# An antibody Fv against a Leptospiraceae aspartyl protease

Target, an aspartyl protease from Leptospiraceae: MGKIMQAAQVINYADTLAQKKLAELTVDFLVDTGAAMLCMPIDLIEKLGLTERSRREVITANGKVQRRVFSPVRIIVNDRDADMNVMELPIGTPPQMGYLVLETLDLYPDPKNQRLTGNPAHDGKMVVDLL

Starting Fv: VH: QITLKESGPTLVKPTQTLTLTCTVSGFSLTDVKVNWIRQPPGKALEWLGVIYNDGFVLYNAAFMSRLTITKDNSKNQVVLTMNNMDPVDTATYYCARGDKDLPGGALEYWGQGTLVTVSS VL: DIQMTQSPSSLSASVGDRVTITCKASQDNPISLAWYQQKPGKAPKLLIYDAVLRATGVPDRFSGSGYGTDFTFTISSLQPEDIATYFCQQYNFKPLTFGQGTKLEIK

Folding the sequences together gives this model.
């Protein structure tokens, strides 16, 4: 399967609740449906000013590790957006978009064209239009 | 002037198919998604579905088997079709959209609504 | 589906009073929450979006707060024209869901 990268705008809306636009980034995410959450390396999390909310145990190739889960960002891809908590990754790890992110944004992988699509029937191959 | 206006029959018999048209003005249907929402008398609003800019439709699962949403961008029309109407489907039906400059599903612009009564 | 539970279901207050209505989400809904005013026979009017931001033209006596599951809508000084039903709505998850409403009356 070809690698899917998706650029998205991420905004720390918690700080904009005071009527100011504070921290936002455009981030290239690796789409990884083997992961569940929106994940970013800690240096980007710090740049956005997110705060730790909880911790979660995850299983990696090197065993069980604890990962911090941070306050949410608003993630925007074209006409889709959602508020999502962010799980940390080590510095140097590509930011990742897990399957719950795709479900919440109503986006679908298109591996043949190495992209996400908002309309899986656009190539004339999907049965979603039957609904 | 952004406007949405629902039109269609106000009385439908049980088992019949309802067709409502939302006619929009002041914006392009290629730029903004449009929602259908209904409100039974004295009850909470119920979201029926949304048609995205590119024509993809996401339906509320509770209505999905009976519900079709389509649009014609050149005619500025979004069409709701609901099969097998029942008296519990009596409601005011609205089309609505959010603001194009603020992403999200908050609904800033609403049609005036059309009451559809389902009775024999 | 995320259920939105409002409290109270009805409320009677005097002009000038501070009015507070709460909305509870059945699961975490960070900030994608709106408040609407609906008068009889009319479509809902958006007052607050993103939990705290006022829509265009909305008087500053209307405010919202909250994060996650517990959200609050406040009218700082009730006016006679504020007689209406008020609804919350979440829009982070599909289906979009609305609170059952709070009917506000002036005594």
């Amino acid at each position: 399967m070809g690698k899917i990268m998706q650029a998205a705008q991420v905004i720390n809306y918690a700080d904009t609740l005071a009527q100011k636009k504070l921290a936002e980034l455009t981030v290239d995410f690796l789409v990884d449906t083997g992961a569940a959450m929106l994940c970013m390396p800690i240096d980007l999390i710090e740049k956005l000013g997110l705060t730790e909310r909880s911790r979660r145990e995850v299983i990696t190739a090197n065993g069980k590790v604890q990962r911090r889960v941070f306050s949410p960002v608003r993630i925007i891809v074209n006409d889709r957006d959602a508020d999502m908590n962010v799980m940390e990754l080590p510095i140097g790890t590509p930011p990742q978009m897990g399957y719950l992110v795709l479900e919440t944004l109503d986006l679908y992988p298109d591996p043949k064209n190495q992209r996400l699509t908002g309309n899986p029937a656009h190539d004339g191959k999907m049965v979603v239009d039957l609904l | 002037q952004i406007t949405l206006k629902e039109s269609g029959p106000t009385l439908v018999k049980p088992t019949q198919t309802l067709t409502l048209t939302c006619t929009v003005s002041g914006f392009s249907l290629t730029d903004v998604k449009v929602n259908w929402i209904r409100q039974p008398p004295g009850k909470a609003l119920e979201w029926l579905g949304v048609i995205y800019n590119d024509g993809f439709v996401l339906y509320n699962a509770a209505f999905m088997s009976r519900l079709t949403i389509t649009k014609d961008n050149s005619k500025n029309q979004v069409v709701l079709t609901m099969n097998n109407m029942d008296p519990v489907d009596t409601a005011t039906y609205y089309c609505a959209r959010g603001d194009k400059d603020l992403p999200g599903g908050a609904l800033e612009y609403w049609g005036q609504g059309t009451l559809v009564t389902v009775s024999s | 589906d995320i259920q939105m539970t409002q409290s109270p279901s009805s409320l009677s207050a005097s002009v000038g009073d501070r009015v507070t209505i709460t909305c509870k989400a059945s699961q975490d809904n960070p900030i994608s929450l709106a408040w609407y005013q609906q008068k009889p026979g009319k479509a809902p009017k958006l007052l607050i979006y993103d939990a705290v931001l006022r829509a265009t033209g909305v008087p500053d006596r209307f405010s919202g707060s909250g994060y996650g599951t517990d959200f609050t809508f406040t009218i700082s000084s009730l006016q006679p024209e504020d007689i209406a039903t008020y609804f919350c709505q979440q829009y982070n998850f599909k289906p979009l869901t609305f609170g059952q409403g709070t009917k506000l009356e002036i005594k």

Binder residues carry H: for the heavy chain or L: for the light chain, and target residues have no prefix. Numbering runs sequentially along each chain, without an antibody scheme.

The site centres on a charged stretch from Asp79 to Asp83, with Arg74 and Asp106 nearby. CDR-H2 meets Asp79, Arg80 and Asp106, while CDR-H3 reaches Asp81. The light chain engages Arg74 and Asp83 and covers the more hydrophobic Tyr13, Leu17 and Pro72.

All structures and outcomes here are model predictions, and experiments might show something different.

## CDR-H2 and the light-chain loops

Step 1 puts valine in place of H:Asn53 and tyrosine in place of H:Leu58. The pair comes out far ahead of the starting design in the prediction and is carried forward. H:Val53 rests against Asp79, as the asparagine does, and adds a hydrogen bond to it from its backbone. H:Tyr58 lies against Asp106, which leucine only grazes, and H:Asp54 gains a salt bridge with Arg80. The whole loop seems better seated, though neither substitution can be credited alone.

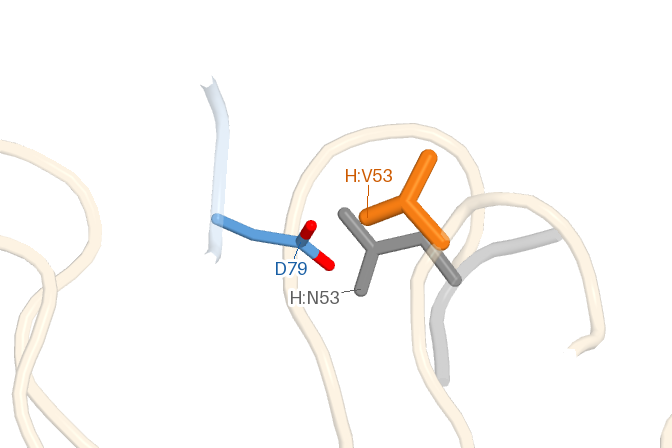
Valine in place of H:Asn53 beside Asp79, with the old side chain gray, the new one orange and the target blue. Each close-up shows one of several predicted models, with close polar atoms joined by dashes; a bond that most other predictions lack is treated as absent in the text.

Step 2 tries histidine in place of both L:Ser32 and L:Lys94. In the prediction it falls far behind the best design so far and is dropped. The serine hydrogen-bonds to Arg74 and Asp83, while the lysine bonds to the Thr104 backbone and pairs with Asp106. The variant cannot be placed reliably, so its contacts are unknown. Histidine may be too bulky for the serine's spot and, being mostly neutral, a poor partner for Asp106.

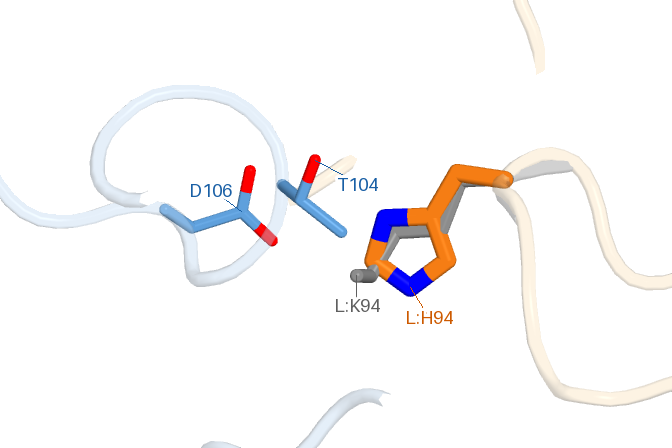
Histidine in place of L:Lys94 near Thr104 and Asp106, laid onto the earlier design's pose.

Step 3, phenylalanine in place of L:Pro30, comes out ahead in the prediction and becomes the best design so far. The ring keeps proline's contacts with Pro72 and Asp83 and also reaches Tyr13 and Met84. Covering more hydrophobic surface plausibly explains the gain. Meanwhile L:Tyr67 leaves Arg53 and Pro72 for Leu17.

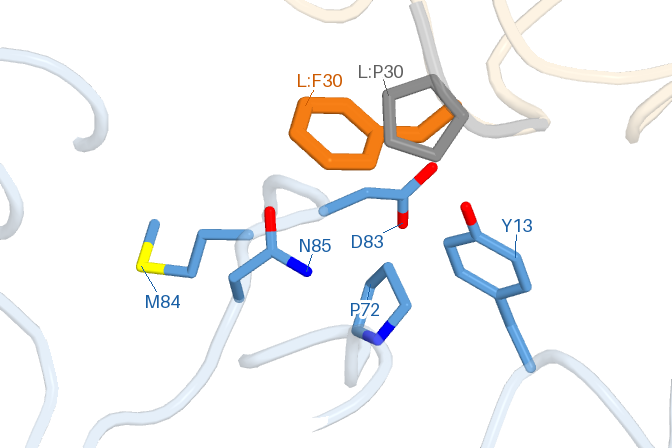
Phenylalanine in place of L:Pro30, with Tyr13, Pro72, Asp83 and Met84.

## CDR-H3 and CDR-L3 along the central strand

Step 4 sets isoleucine in place of H:Gly104. The prediction leaves it far behind, so glycine stays. The glycine backbone hydrogen-bonds to Asp81, whereas isoleucine merely brushes Arg68. The Fv shifts, parting H:Pro103 from Arg74 and L:Phe30 from Met84. A branched side chain probably does not fit where the loop approaches so closely.

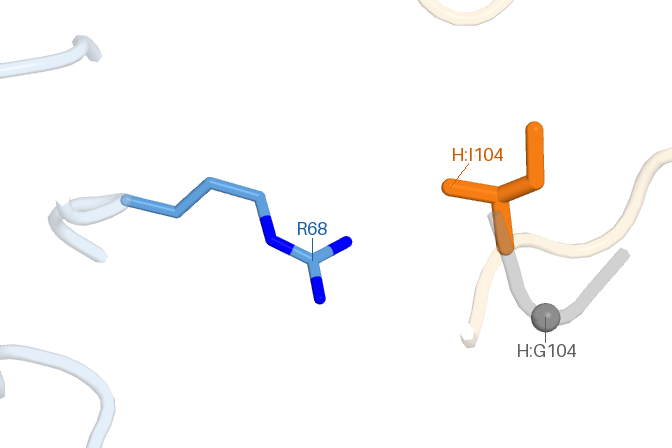
Isoleucine in place of H:Gly104 near Arg68, with the old binder laid onto the new pose.

With glycine in place of L:Asn92, step 5 comes out behind in the prediction and is not kept. Asparagine lies against Asp83 and hydrogen-bonds to its backbone, while glycine has only a glancing contact with Thr104. L:Ser32 also loses its backbone bond to Asp83. New CDR-H2 contacts with Asn119 apparently do not make up for these losses.

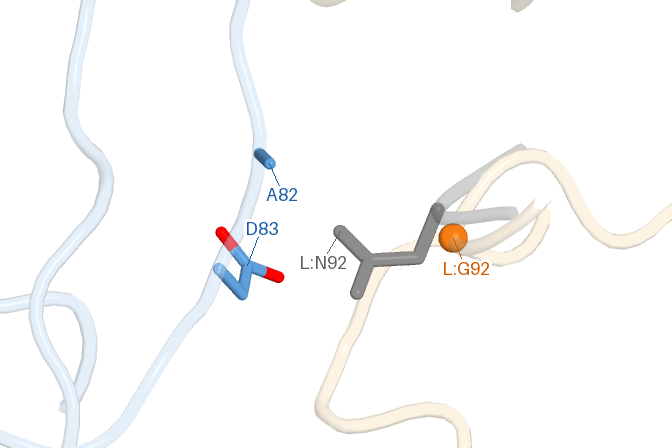
Glycine in place of L:Asn92, beside Ala82 and Asp83.

## Around Asp79 and Arg74

Step 6 brings threonine in place of H:Val53 and lysine in place of H:Val57. This variant moves ahead in the prediction, and both substitutions are kept. Threonine, similar in shape to valine, preserves the contacts with Asp79 and adds a side-chain hydrogen bond. Where H:Val57 has no steady partner, lysine forms a salt bridge with Asp123. Both suit an acidic surface, and either could account for the gain.

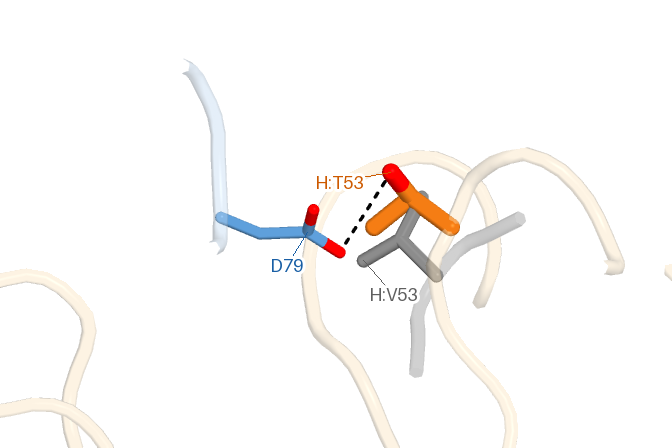
Threonine in place of H:Val53, beside Asp79.

Step 7 puts threonine in place of H:Tyr52 and isoleucine in place of L:Ser32. It lands far behind in the prediction and is set aside. The tyrosine spans Asp79, Arg80 and Asp106, hydrogen-bonding to the last, and the serine bonds to Arg74 and Asp83. No dependable pose emerges for the variant. Threonine presumably lacks the ring's reach, and isoleucine has no hydroxyl to offer.

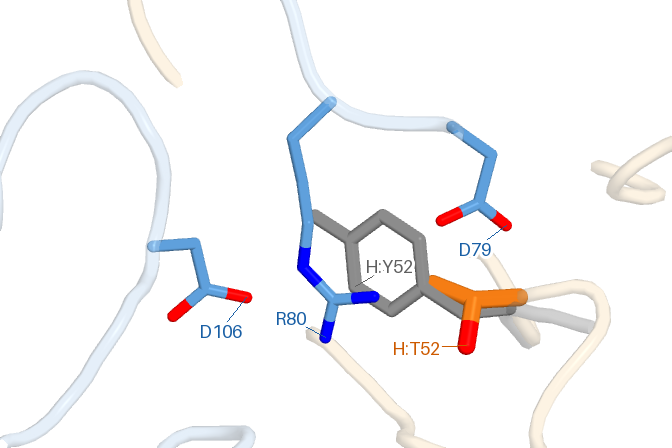
Threonine in place of H:Tyr52 with Asp79, Arg80 and Asp106, laid onto the earlier design's pose.

Threonine in place of H:Lys33 and leucine in place of L:Phe30 leave step 8 behind in the prediction, and neither is retained. Threonine touches Asp79 but lacks lysine's hydrogen bond to that residue's backbone. Leucine holds Pro72 and Asp83 while giving up Tyr13 and Met84, the contacts gained in step 3. Both losses may contribute.

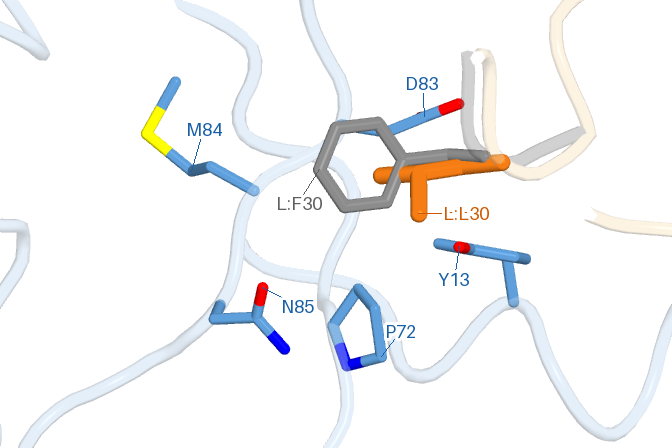
Leucine in place of L:Phe30, with Tyr13, Pro72, Asp83 and Met84.

Step 9 combines glycine in place of L:Phe30 with tyrosine in place of L:Asp50. The prediction puts it far behind the best design so far, which stands. Glycine keeps none of the phenylalanine's packing. Tyrosine meets Tyr13 and hydrogen-bonds to Arg74, but cannot reproduce aspartate's salt bridge to that arginine. The pose shifts, and new heavy-chain contacts, including a salt bridge from H:Lys33 to Asp81, seem insufficient to compensate.

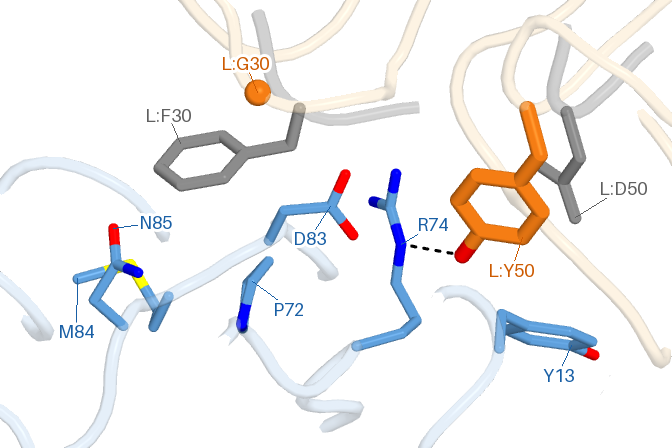
Tyrosine in place of L:Asp50 and glycine in place of L:Phe30, with Tyr13, Pro72, Arg74, Asp83 and Met84.

## Around Asp106 and Arg80

Step 10, arginine in place of L:Lys94, comes out about level in the prediction, and lysine stays. In the best design so far, this lysine only skims Thr104. Arginine hydrogen-bonds to the backbones of Glu103 and Thr104 and rests on Asp106. The added contacts do not explain the unchanged result.

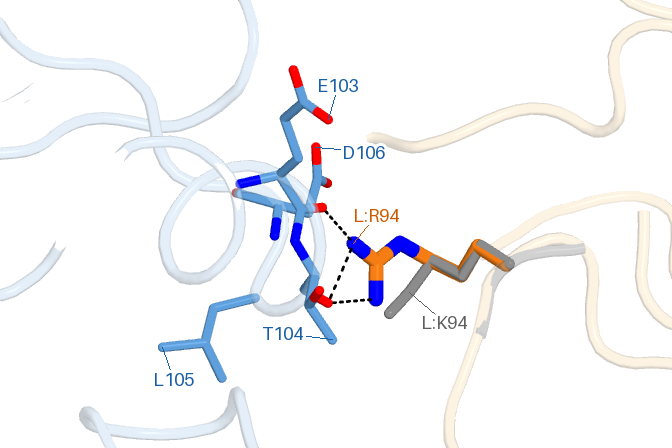
Arginine in place of L:Lys94, with Glu103, Thr104, Leu105 and Asp106.

Step 11 has threonine in place of H:Asp54 and aspartate in place of L:Asn29. It trails far behind in the prediction and is discarded. H:Asp54 pairs with Arg80, whereas L:Asn29 hardly reaches Asp83. The variant's placement is too uncertain to read contacts from. Losing a salt bridge and bringing negative charge near Asp83 are both plausible costs.

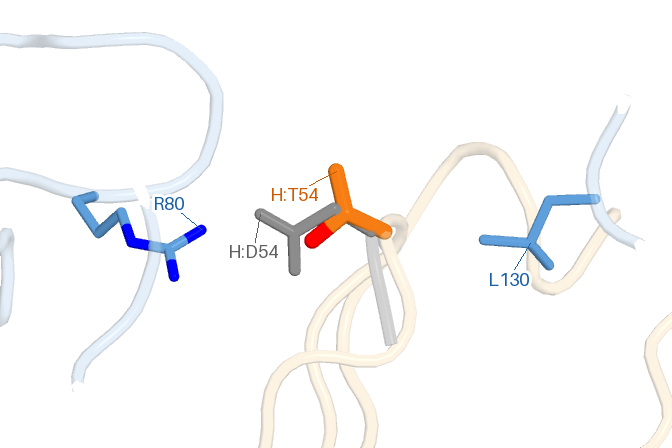
Threonine in place of H:Asp54 with Arg80 and Leu130, laid onto the earlier design's pose.

## CDR-L1 and the Tyr13 helix

Step 12 takes alanine in place of H:Tyr52 and arginine in place of L:Ile31. The pair comes out behind in the prediction and is not carried forward. Alanine scarcely reaches Asp79 and Arg80 and loses tyrosine's bond to Asp106. Arginine trades isoleucine's packing against Tyr13 and Leu17 for a hydrogen bond to the Tyr13 backbone. Reduced packing at either position could be responsible.

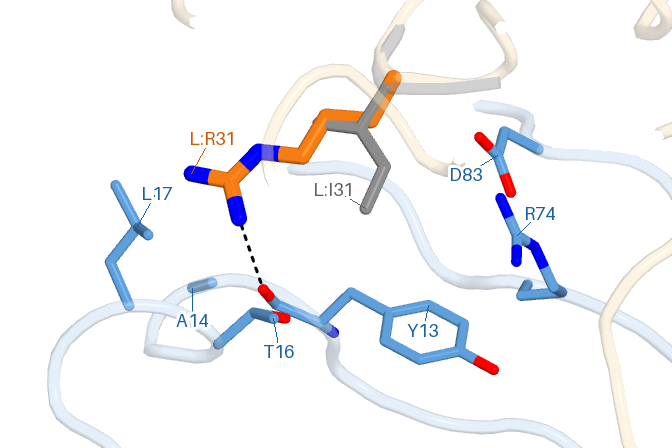
Arginine in place of L:Ile31, with Tyr13, Ala14, Thr16 and Leu17.

Step 13 puts asparagine in place of H:Tyr58 and tyrosine in place of L:Ile31. The prediction is roughly a tie, so the best design so far is unchanged. Asparagine gives up the contact with His122 but stays against Asp106 and hydrogen-bonds to it. L:Tyr31 keeps Leu17, exchanges Tyr13 for Ala14 and bonds to Asp83 through its own backbone, while L:Asp50 picks up Tyr13. Both substitutions may be tolerated, or their effects may cancel.

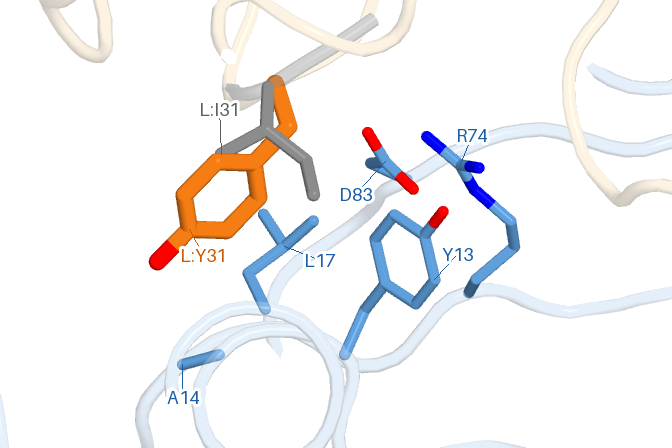
Tyrosine in place of L:Ile31, with Tyr13, Ala14, Leu17 and Asp83.

Step 14 pairs alanine in place of L:Ile31 with phenylalanine in place of L:Asn92. It comes out far behind in the prediction and is dropped. Alanine retains Tyr13 but not Leu17. Phenylalanine still touches Asp83, without asparagine's hydrogen bond or its contact with Ala82. The Fv moves and L:Ser32 loses its bond to Arg74, perhaps because the ring crowds the strand while alanine underfills the helix contact.

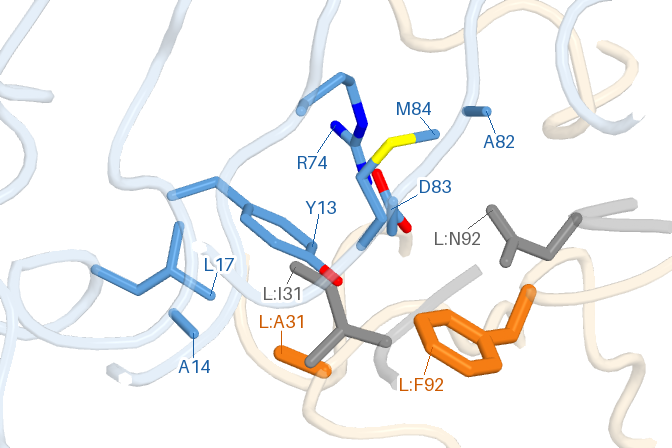
Alanine in place of L:Ile31 and phenylalanine in place of L:Asn92, with Tyr13, Leu17, Arg74, Ala82 and Asp83.

## The whole interface

The best design overall is that of step 6, far ahead of the start in the prediction and with a confidently modelled interface. It differs from the start by H:Thr53, H:Lys57, H:Tyr58 and L:Phe30.

Final Fv: VH: QITLKESGPTLVKPTQTLTLTCTVSGFSLTDVKVNWIRQPPGKALEWLGVIYTDGFKYYNAAFMSRLTITKDNSKNQVVLTMNNMDPVDTATYYCARGDKDLPGGALEYWGQGTLVTVSS VL: DIQMTQSPSSLSASVGDRVTITCKASQDNFISLAWYQQKPGKAPKLLIYDAVLRATGVPDRFSGSGYGTDFTFTISSLQPEDIATYFCQQYNFKPLTFGQGTKLEIK

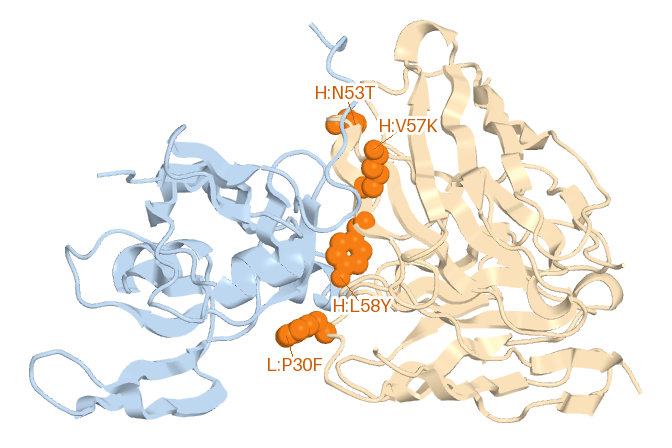
The final complex, with the target pale blue, the binder pale orange and side chains that differ from the start as orange spheres.

On the heavy chain, the predictions favor a CDR-H2 matched to the target's charges: tyrosine at H:52 for Asp106, threonine at H:53 for Asp79, aspartate at H:54 for Arg80 and lysine at H:57 for Asp123. Either tyrosine or asparagine appears workable at H:58. These preferences all rest on paired substitutions.

Single substitutions give firmer support for glycine at H:104 beside Asp81, a hydrogen-bonding asparagine at L:92 beside Asp83, and an aromatic ring at L:30 reaching Tyr13 and Met84. L:94 accepts lysine or arginine. More tentatively, the predictions favor a small hydroxyl side chain at L:32, an acid at L:50 facing Arg74 and a sizeable hydrophobic residue at L:31 against Leu17. They disfavor bulk at H:104 and probably L:32, trimming the rings at H:52 and L:30, and giving up the salt bridges to Arg74 and Arg80.